The target is a SufE family protein from a Calditrichota bacterium.

Target sequence: MTIEEKIEEYADTFSFLEGLDKMEYLVDLAKKAPGLPPEERNEANRVTGCASETWVSVRGTPEDVVIQGDSEALIVKGMLYMLSDTVNHHTRDEILALDEQHLLESYGLGGSITNKRMNGFASALLKIKNQLQKL

Starting antibody Fv, numbered sequentially along each chain: VH: DVQLQQSGAELVRPGASVKLSCKASGYTFTNYIFHWVKQTPVHGLEWIGAILLDTGVTAYSQKFKGKATKTADKSSSTAYMELRSLTSEDSAVYYCTIPRNGPRGLAYWGQGTLVTVSS VL: DIVMTQSPKSMSMSVGERVTLSCKASENIGNSLSWYQQKPEQSPKLLIYGASSRYTGVPDRFTGSGSATDFTLTLSSVQAEDLADYYCGQYQGRIFTFGAGTKLELK

The predicted pose of the binder on its target:
Amino acid sequence: MTIEEKIEEYADTFSFLEGLDKMEYLVDLAKKAPGLPPEERNEANRVTGCASETWVSVRGTPEDVVIQGDSEALIVKGMLYMLSDTVNHHTRDEILALDEQHLLESYGLGGSITNKRMNGFASALLKIKNQLQKL
Amino acid sequence: DVQLQQSGAELVRPGASVKLSCKASGYTFTNYIFHWVKQTPVHGLEWIGAILLDTGVTAYSQKFKGKATKTADKSSSTAYMELRSLTSEDSAVYYCTIPRNGPRGLAYWGQGTLVTVSS
Amino acid sequence: DIVMTQSPKSMSMSVGERVTLSCKASENIGNSLSWYQQKPEQSPKLLIYGASSRYTGVPDRFTGSGSATDFTLTLSSVQAEDLADYYCGQYQGRIFTFGAGTKLELK
């Protein structure tokens, strides 16, 4: 399944949900997320510009990327899980091509997420992209 | 691709209930939205409602509220629709269908289940 | 619910003729419109989604057009195998609505 197809699968789900059901679904995704072990919730992995404590880590190769994220905010943790489910085992170049400023809109969450959460998510993706370039 | 297998034809009496099933198999999407569609010669295709498999959230056409109840079993990728208080107007072919991701057109259709209500 | 109005109700055509089917929405639905073909004793098949995009395997003679409230399905040259009922369906939001259908008969 391509990154675009996976984004569209999430967008179909969110288009069916109304109001608080979208947020509840993000919380349900957060409950599925393994998160990061405590030793990886460190300053090197911390996303700056988020109101809540948020971390991302990147591993793998340019041809097979694996990202993981965690956050003290369940909505943010859910969005990071969705991102990881979307991009994991894809190439660095495919992930670098994502538009971090508009990705939540592509998921169908534009207008449903506060500007602060949208900016925090974009900051998390930018940090992931910076880490990807060091692979 | 996804394949949809519906339960077999039903011959039932007025006032009874019937529970129809639709099982998805093949390539698994993250989450299915199962739609149910009634077909009669007089009205053609009529959308009944839909259910999101993972959460159980439903939507209904206003016409079919109170007639149809939808449930789902996530572990078996199966959607169910119960029709209650059956009358001759409920005699129809009932389809389940799911959209393809992204375009939201109803791309995958079951074979249909004939329900005949007779006294 | 959004009401979809299809016209004509039926038509008879000869092979090779050009056919235009109409579908009108009771309110602006953008391009959230799909077209379906149903042959006798078969399940419906998706022809067009997003008002104008052909689904996989649909012949080039099928063209969808329109936006907002007025939509058309055009068959550039009707073939014998095109004998079917044709439905439009809108999918803006979470409620789906079909038109009443157009029956295409060959002469």
């Amino acid at each position: 399944m391509t990154i675009e197809e996976k984004i569209e699968e999430y967008a179909d789900t969110f288009s069916f949900l109304e109001g608080l059901d979208k947020m509840e679904y993000l919380v349900d995704l957060a409950k599925k997320a393994p998160g990061l072990p405590p030793e990886e919730r460190n300053e090197a992995n911390r996303v700056t510009g988020c109101a809540s404590e948020t971390w991302v880590s990147v591993r793998g190769t340019p041809e097979d990327v694996v990202i993981q994220g965690d956050s003290e905010a369940l909505i943010v943790k859910g969005m990071l899980y969705m991102l990881s489910d979307t991009v994991n085992h894809h190439t660095r170049d495919e992930i670098l091509a994502l538009d971090e400023q508009h990705l939540l809109e592509s998921y169908g969450l534009g207008g449903s997420i506060t500007n602060k959460r949208m900016n925090g998510f974009a900051s998390a993706l930018l940090k992931i992209k910076n880490q990807l370039q060091k692979l | 691709d996804v394949q949809l297998q519906q339960s077999g034809a039903e011959l039932v009496r007025p006032g009874a209930s019937v529970k129809l099933s639709c099982k998805a198999s093949g390539y698994t999407f993250t989450n299915y939205i199962f739609h149910w569609v009634k077909q009669t010669p007089v009205h053609g295709l009529e959308w009944i409602g839909a259910i999101l498999l993972d959460t159980g959230v439903t939507a209904y056409s206003q016409k079919f509220k109170g007639k149809a109840t939808k449930t789902a079993d996530k572990s078996s990728s199966t959607a169910y629709m119960e029709l209650r208080s059956l009358t001759s107007e409920d005699s129809a072919v009932y389809y389940c269908t799911i959209p393809r991701n992204g375009p939201r057109g109803l791309a995958y259709w079951g074979q249909g289940t004939l329900v005949t209500v007779s006294s | 619910d959004i009401v979809m109005t299809q016209s004509p109700k039926s038509m008879s055509m000869s092979v090779g003729e050009r056919v235009t089917l109409s579908c009108k929405a009771s309110e602006n639905i953008g391009n959230s419109l799909s077209w379906y073909q149903q042959k006798p004793e078969q399940s419906p098949k998706l022809l067009i989604y997003g008002a104008s995009s052909r689904y996989t395997g649909v012949p080039d003679r099928f063209t969808g057009s329109g936006s907002a409230t007025d939509f058309t399905l055009t068959l550039s040259s009707v073939q014998a195998e095109d004998l079917a009922d044709y439905y439009c369906g809108q999918y803006q939001g979470r409620i789906f609505t079909f038109g009443a259908g157009t029956k295409l008969e060959l002469k």

Every structure and every effect on binding described here is computed, not measured.

Q: What happens on swapping heavy Asp54 to Tyr in CDR-H2 and heavy Gly102 to Lys in CDR-H3?

A: The pair is predicted to be harmful, so the starting antibody remains the working design. Asp54 forms a salt bridge with target Lys32, which neutral tyrosine cannot keep, while Gly102 grazes target Glu8 and Asp12. The variant cannot be placed reliably on the target, so lost charge pairing and added bulk are only possible causes.

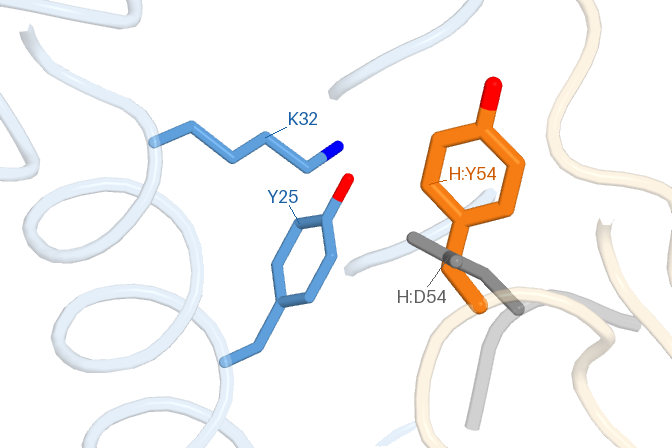
Heavy Asp54 to Tyr beside target Tyr25 and Lys32, with the old side chain gray, the new one orange and target residues blue. Throughout, dashed lines are the polar contacts of just the one model drawn; the text counts only contacts that most of the models share.

Q: What about heavy Thr30 to Lys in CDR-H1 with heavy Ile51 to Phe in CDR-H2?

A: This is a predicted loss, and neither swap stays. Thr30 rests against target Glu9 and hydrogen-bonds to it through both backbone and side chain; Ile51 only brushes target Phe16. Lysine might seem to suit a glutamate, but it lacks threonine's short-reaching hydroxyl. That may matter, though no dependable model shows the new contacts.

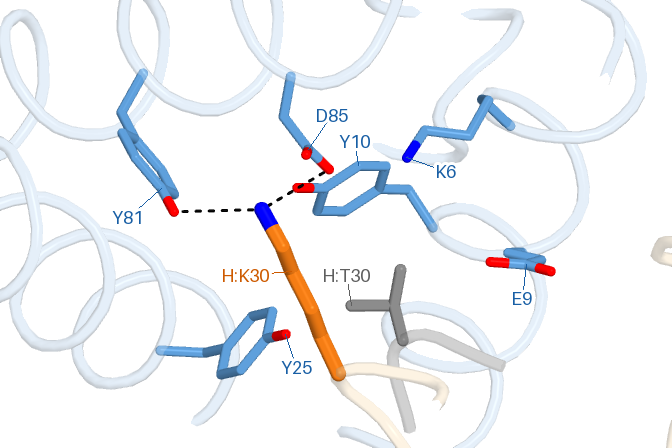
Heavy Thr30 to Lys, with target residues including Lys6, Glu9 and Tyr10.

Q: How does heavy Ala59 to Tyr in CDR-H2 fare alongside light Arg94 to Lys in CDR-L3?

A: The variant is predicted to be harmful and is dropped. Both original residues lie against target Phe16, and Arg94 also forms a salt bridge with target Glu18. The new arrangement is uncertain. Tyrosine may crowd the target's ring, or lysine, though still positive, may be a poor substitute for arginine's broad, flat tip.

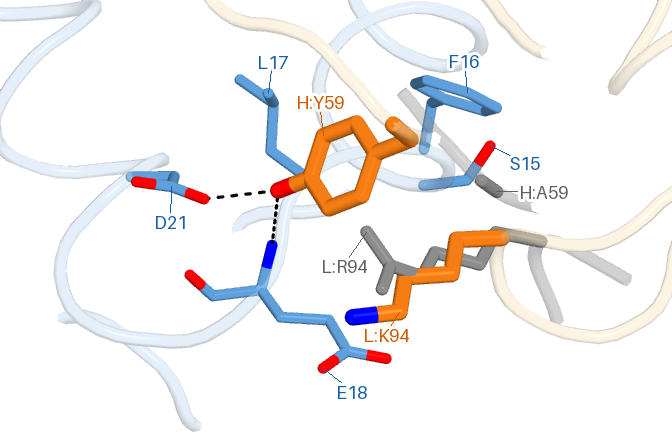
Light Arg94 to Lys and heavy Ala59 to Tyr, near target Phe16, Leu17 and Glu18.

Q: What comes of heavy Ile51 to Met and heavy Thr58 to Asp, both in CDR-H2?

A: A predicted loss follows, leaving the working design unchanged. Each original residue makes only glancing contact with target Phe16, and the variant yields no trustworthy complex. The contacts do not explain this result.

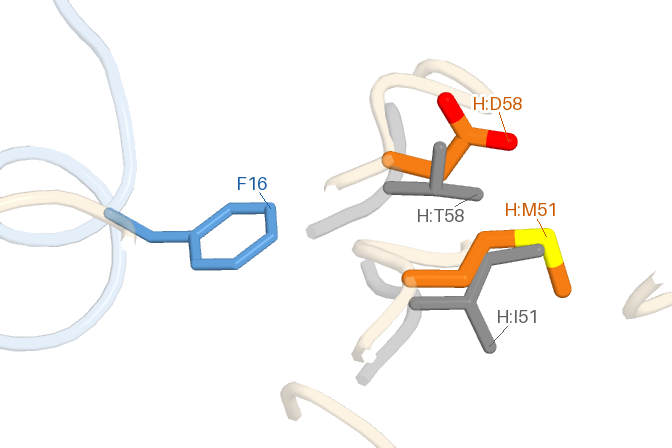
Heavy Ile51 to Met and Thr58 to Asp, with target Phe16.

Q: And heavy Thr55 to Asn with heavy Val57 to Thr, in the same loop?

A: Together they are predicted to be helpful, and both enter the working design. Where Thr55 skims target Tyr25, Asn55 hydrogen-bonds to target Asp28, a natural partner for its amide. Thr57, close to valine in shape, keeps the packing against target Phe16 and Leu17. Nearby, heavy Leu52 and Asp54 gain contact with target Tyr25, Asp54 also through a hydrogen bond. The loop seems to sit more snugly, though neither swap can be credited alone.

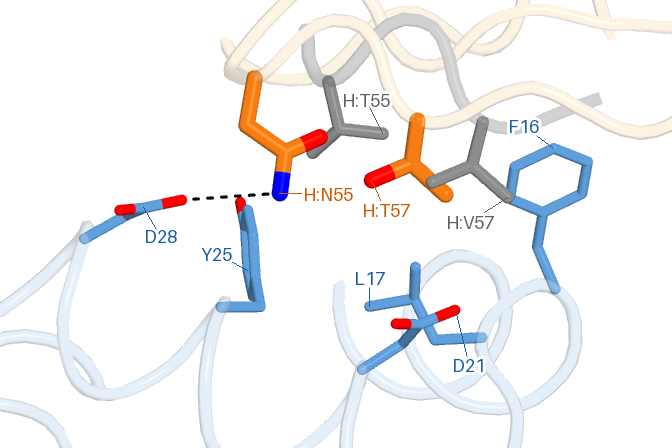
Heavy Val57 to Thr and Thr55 to Asn, with target Phe16, Leu17, Tyr25 and Asp28.

Q: What is the effect of heavy Thr28 to Pro in CDR-H1 and light Gly93 to His in CDR-L3?

A: The swaps are predicted to be harmless but bring no clear gain, so they are not kept. Pro28 gives up a faint contact with target Met1, and light position 93 trades one with target Ser15 for another with target Glu18. Heavy Asn31 also loses a backbone hydrogen bond to target Glu9. Both swapped positions lie at the fringe of the interface, which may explain their tolerance.

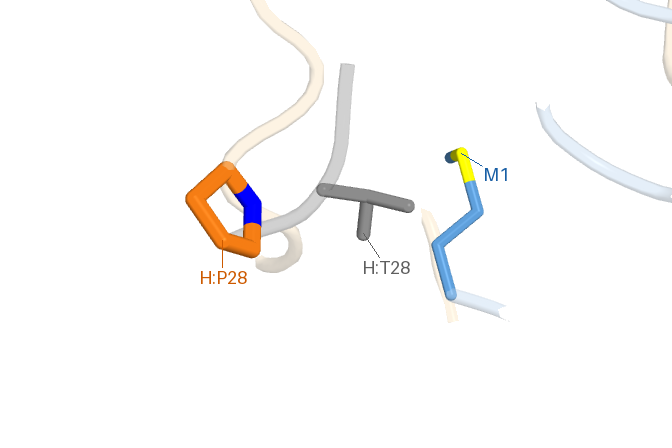
Heavy Thr28 to Pro, near target Met1.

Q: How about heavy Thr28 to Asp together with heavy Ala59 to Val?

A: The predicted loss is large, and the variant is set aside. Thr28 hardly meets target Met1, whereas Ala59 sits directly against target Phe16. No reliable structure shows the replacements. Both variants that enlarge Ala59 do worse, suggesting little room beside the ring, although each carries a second swap.

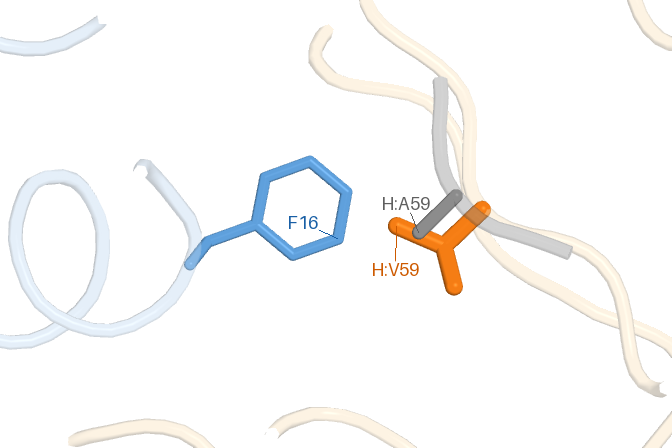
Heavy Ala59 to Val, beside target Phe16.

Q: What follows from heavy Leu52 to Phe in CDR-H2 and heavy Gly102 to Asp in CDR-H3?

A: This pair is predicted to be very harmful and is discarded. Leu52 nestles among target Thr13, Phe16, Leu17 and Tyr25, and in the working design the backbone of Gly102 hydrogen-bonds to target Asp12. With the variant's placement unresolved, the reasons are inferred: a rigid ring may not fit leucine's space, and aspartate would bring negative charge to an acidic helix.

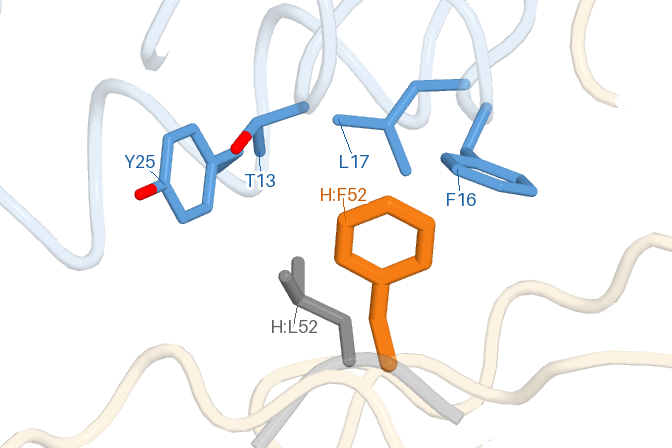
Heavy Leu52 to Phe, among target Thr13, Phe16, Leu17 and Tyr25.

Q: What do heavy Phe29 to Tyr in CDR-H1 and light Phe96 to Val in CDR-L3 do?

A: They give a predicted gain and join the working design. Tyr29 preserves the aromatic packing against target Met1 and Glu9 while adding a hydroxyl, and heavy Asn31 gains a hydrogen bond to target Thr13. Light position 96 has no lasting contact with the target before or after. A subtle adjustment of the loops could be responsible, arising from either swap.

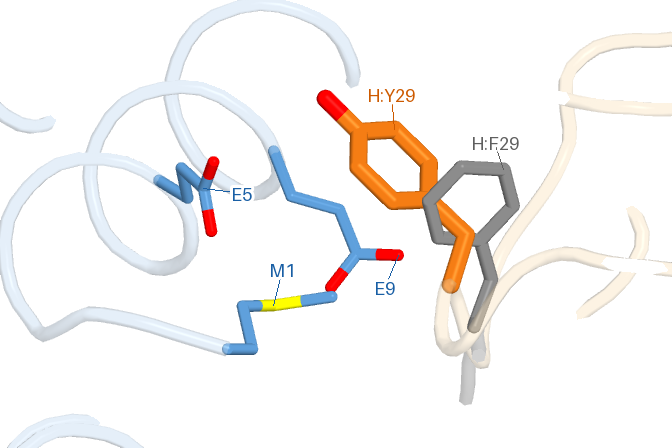
Heavy Phe29 to Tyr, with target Met1, Glu5 and Glu9.

Q: What results from heavy Asp54 to Gly and heavy Asn55 to Gly?

A: A large predicted loss results, so the working design stands. The swaps remove the salt bridge from Asp54 to target Lys32, its packing and hydrogen bond with target Tyr25, and the hydrogen bond from Asn55 to target Asp28. No convincing complex emerges. Besides stripping away side chains, adjacent glycines probably make CDR-H2 floppier.

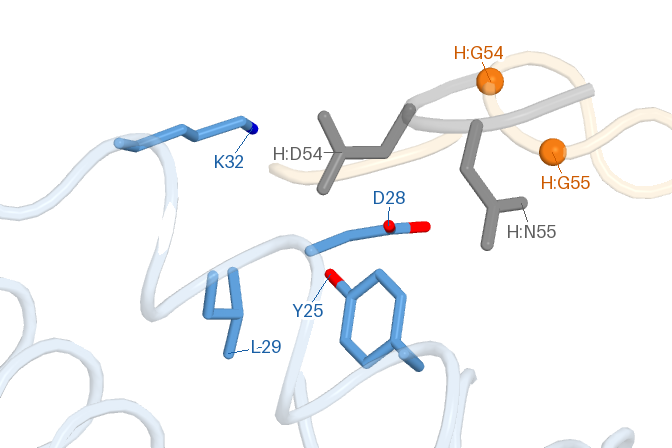
Heavy Asp54 to Gly and Asn55 to Gly, facing target Tyr25, Asp28, Leu29 and Lys32.

Q: How does a heavy-chain variant combining Tyr29 to Gly, Ile51 to Leu, Arg100 to Lys and Asn101 to Asp fare?

A: It is predicted to be harmful, and none of its swaps is carried forward. Gly29 loses the packing against target Met1 and Glu9. In CDR-H3, Asn101 lies against target Glu8 and Glu9 and hydrogen-bonds to the backbone of target Glu5; Asp101 holds no stable contact, perhaps because those glutamates repel it. Leu51 still just brushes target Phe16, and position 100 shifts its slight contact from target Asp12 to Met1 and Glu9. The changes at 29 and 101 look the likeliest causes.

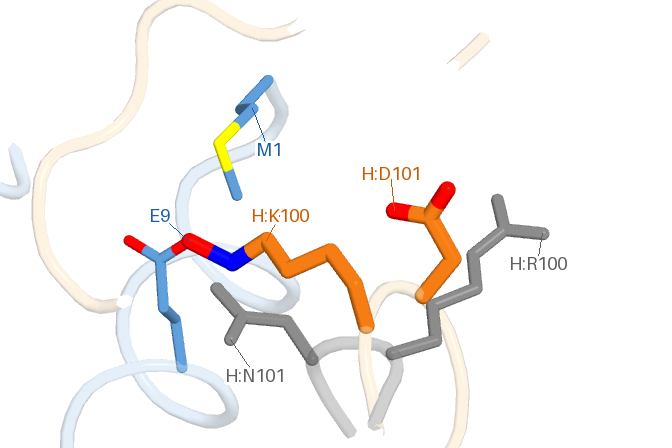
Heavy Asn101 to Asp and Arg100 to Lys near target Met1 and Glu9, with the old binder laid onto the new pose.

Q: What about heavy Leu52 to Gly with heavy Asn101 to Tyr?

A: The outcome is a large predicted loss, and both swaps are dropped. Glycine has no side chain to replace Leu52 against target Thr13, Phe16 and Leu17. Tyrosine may be too bulky where Asn101 meets target Glu5, Glu8 and Glu9. Either could contribute, but the modelled complex is too uncertain to tell.

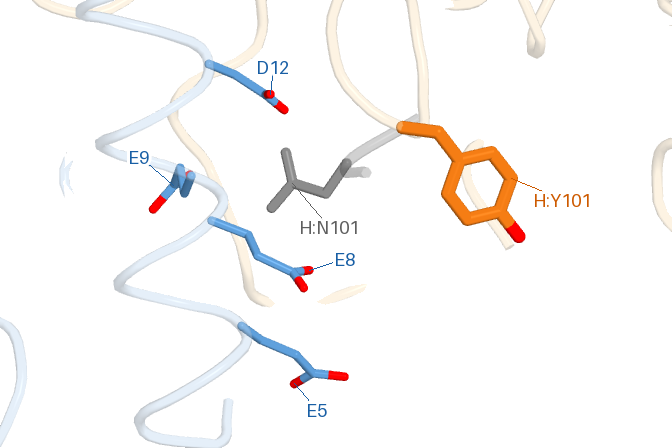
Heavy Asn101 to Tyr near target Glu5, Glu8, Glu9 and Asp12, with the variant laid onto the earlier design's pose.

Q: What happens with heavy Asp54 to Ile, heavy Pro103 to Glu, heavy Gly105 to Ala and light Ser53 to Asn?

A: The combination is predicted to be helpful and becomes the working design. Ile54 still lies against target Tyr25 but gives up the hydrogen bond to it and the salt bridge to target Lys32, so those polar links are dispensable here. A branched hydrophobic side chain may suit the tyrosine ring. The other positions, in CDR-H3 and CDR-L2, make no persistent target contact before or after, yet could contribute through loop shape.

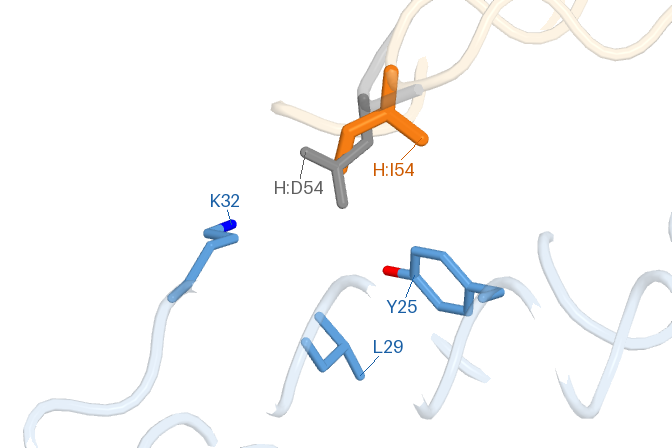
Heavy Asp54 to Ile, with target Tyr25, Leu29 and Lys32.

Q: What comes of heavy Thr57 to Val with heavy Gly102 to Ser?

A: These swaps are predicted to be very harmful and are not kept. Val57, the starting residue, meets target Phe16 and Leu17 just as threonine does. Ser102 loses glycine's backbone hydrogen bond to target Asp12 and merely grazes target Glu8. Elsewhere, heavy Tyr27 gains a hydrogen bond to target Glu9, but heavy Tyr29 and Asn31 lose their packing against target Met1 and Glu9 respectively, and light Arg94 loses a hydrogen bond to the backbone of target Phe16. A side chain at 102 may unsettle the wider fit, though that swap is never tested alone.

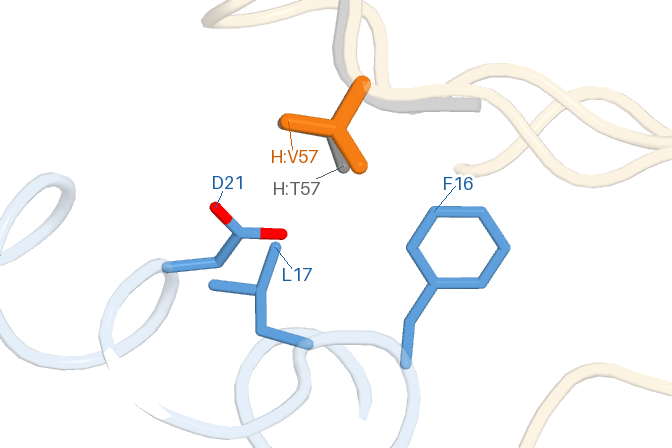
Heavy Thr57 to Val, with target Phe16, Leu17 and Asp21.

Q: Which design is best overall?

A: It is the working design carrying heavy Phe29 to Tyr, Asp54 to Ile, Thr55 to Asn, Val57 to Thr, Pro103 to Glu and Gly105 to Ala, plus light Ser53 to Asn and Phe96 to Val. It shows a large predicted gain over the start, with an interface modelled at moderate confidence.

Final sequence: VH: DVQLQQSGAELVRPGASVKLSCKASGYTYTNYIFHWVKQTPVHGLEWIGAILLINGTTAYSQKFKGKATKTADKSSSTAYMELRSLTSEDSAVYYCTIPRNGERALAYWGQGTLVTVSS VL: DIVMTQSPKSMSMSVGERVTLSCKASENIGNSLSWYQQKPEQSPKLLIYGASNRYTGVPDRFTGSGSATDFTLTLSSVQAEDLADYYCGQYQGRIVTFGAGTKLELK

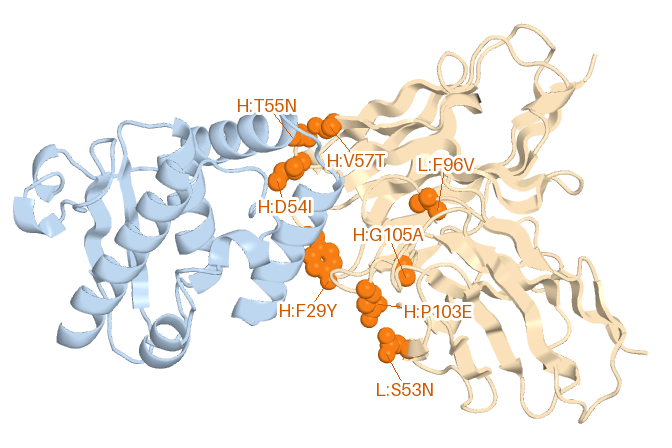
The whole final complex, with the target pale blue, the binder pale orange and side chains that differ from the start as orange spheres.

Q: What does this target want from a binder?

A: The predictions favor a close fit around target Phe16, supplied by heavy Ile33, Ala50, Leu52, Thr57 and Ala59, with a medium aliphatic side chain at 52 and a small one at 59. Light Arg94 completes that patch and pairs with target Glu18. Beside it, they favor a side chain at heavy 54, such as isoleucine, that rests against target Tyr25. Heavy Asn55 is retained, although its hydrogen bond to target Asp28 is not among the final contacts.

Along the target's acidic helix, they favor compact, neutral residues: heavy Asn31 at target Glu9 and Thr13, heavy Asn101 at target Glu9, and heavy Gly102 offering its backbone to target Asp12. The rings of heavy Tyr27 and Tyr29 cover target Met1.

They disfavor enlarging heavy Ala59, replacing heavy Leu52, Asn101, Gly102 or light Arg94, and cutting contact residues down to glycine. Because every variant combines swaps, these preferences are inferred from patterns and are not isolated effects.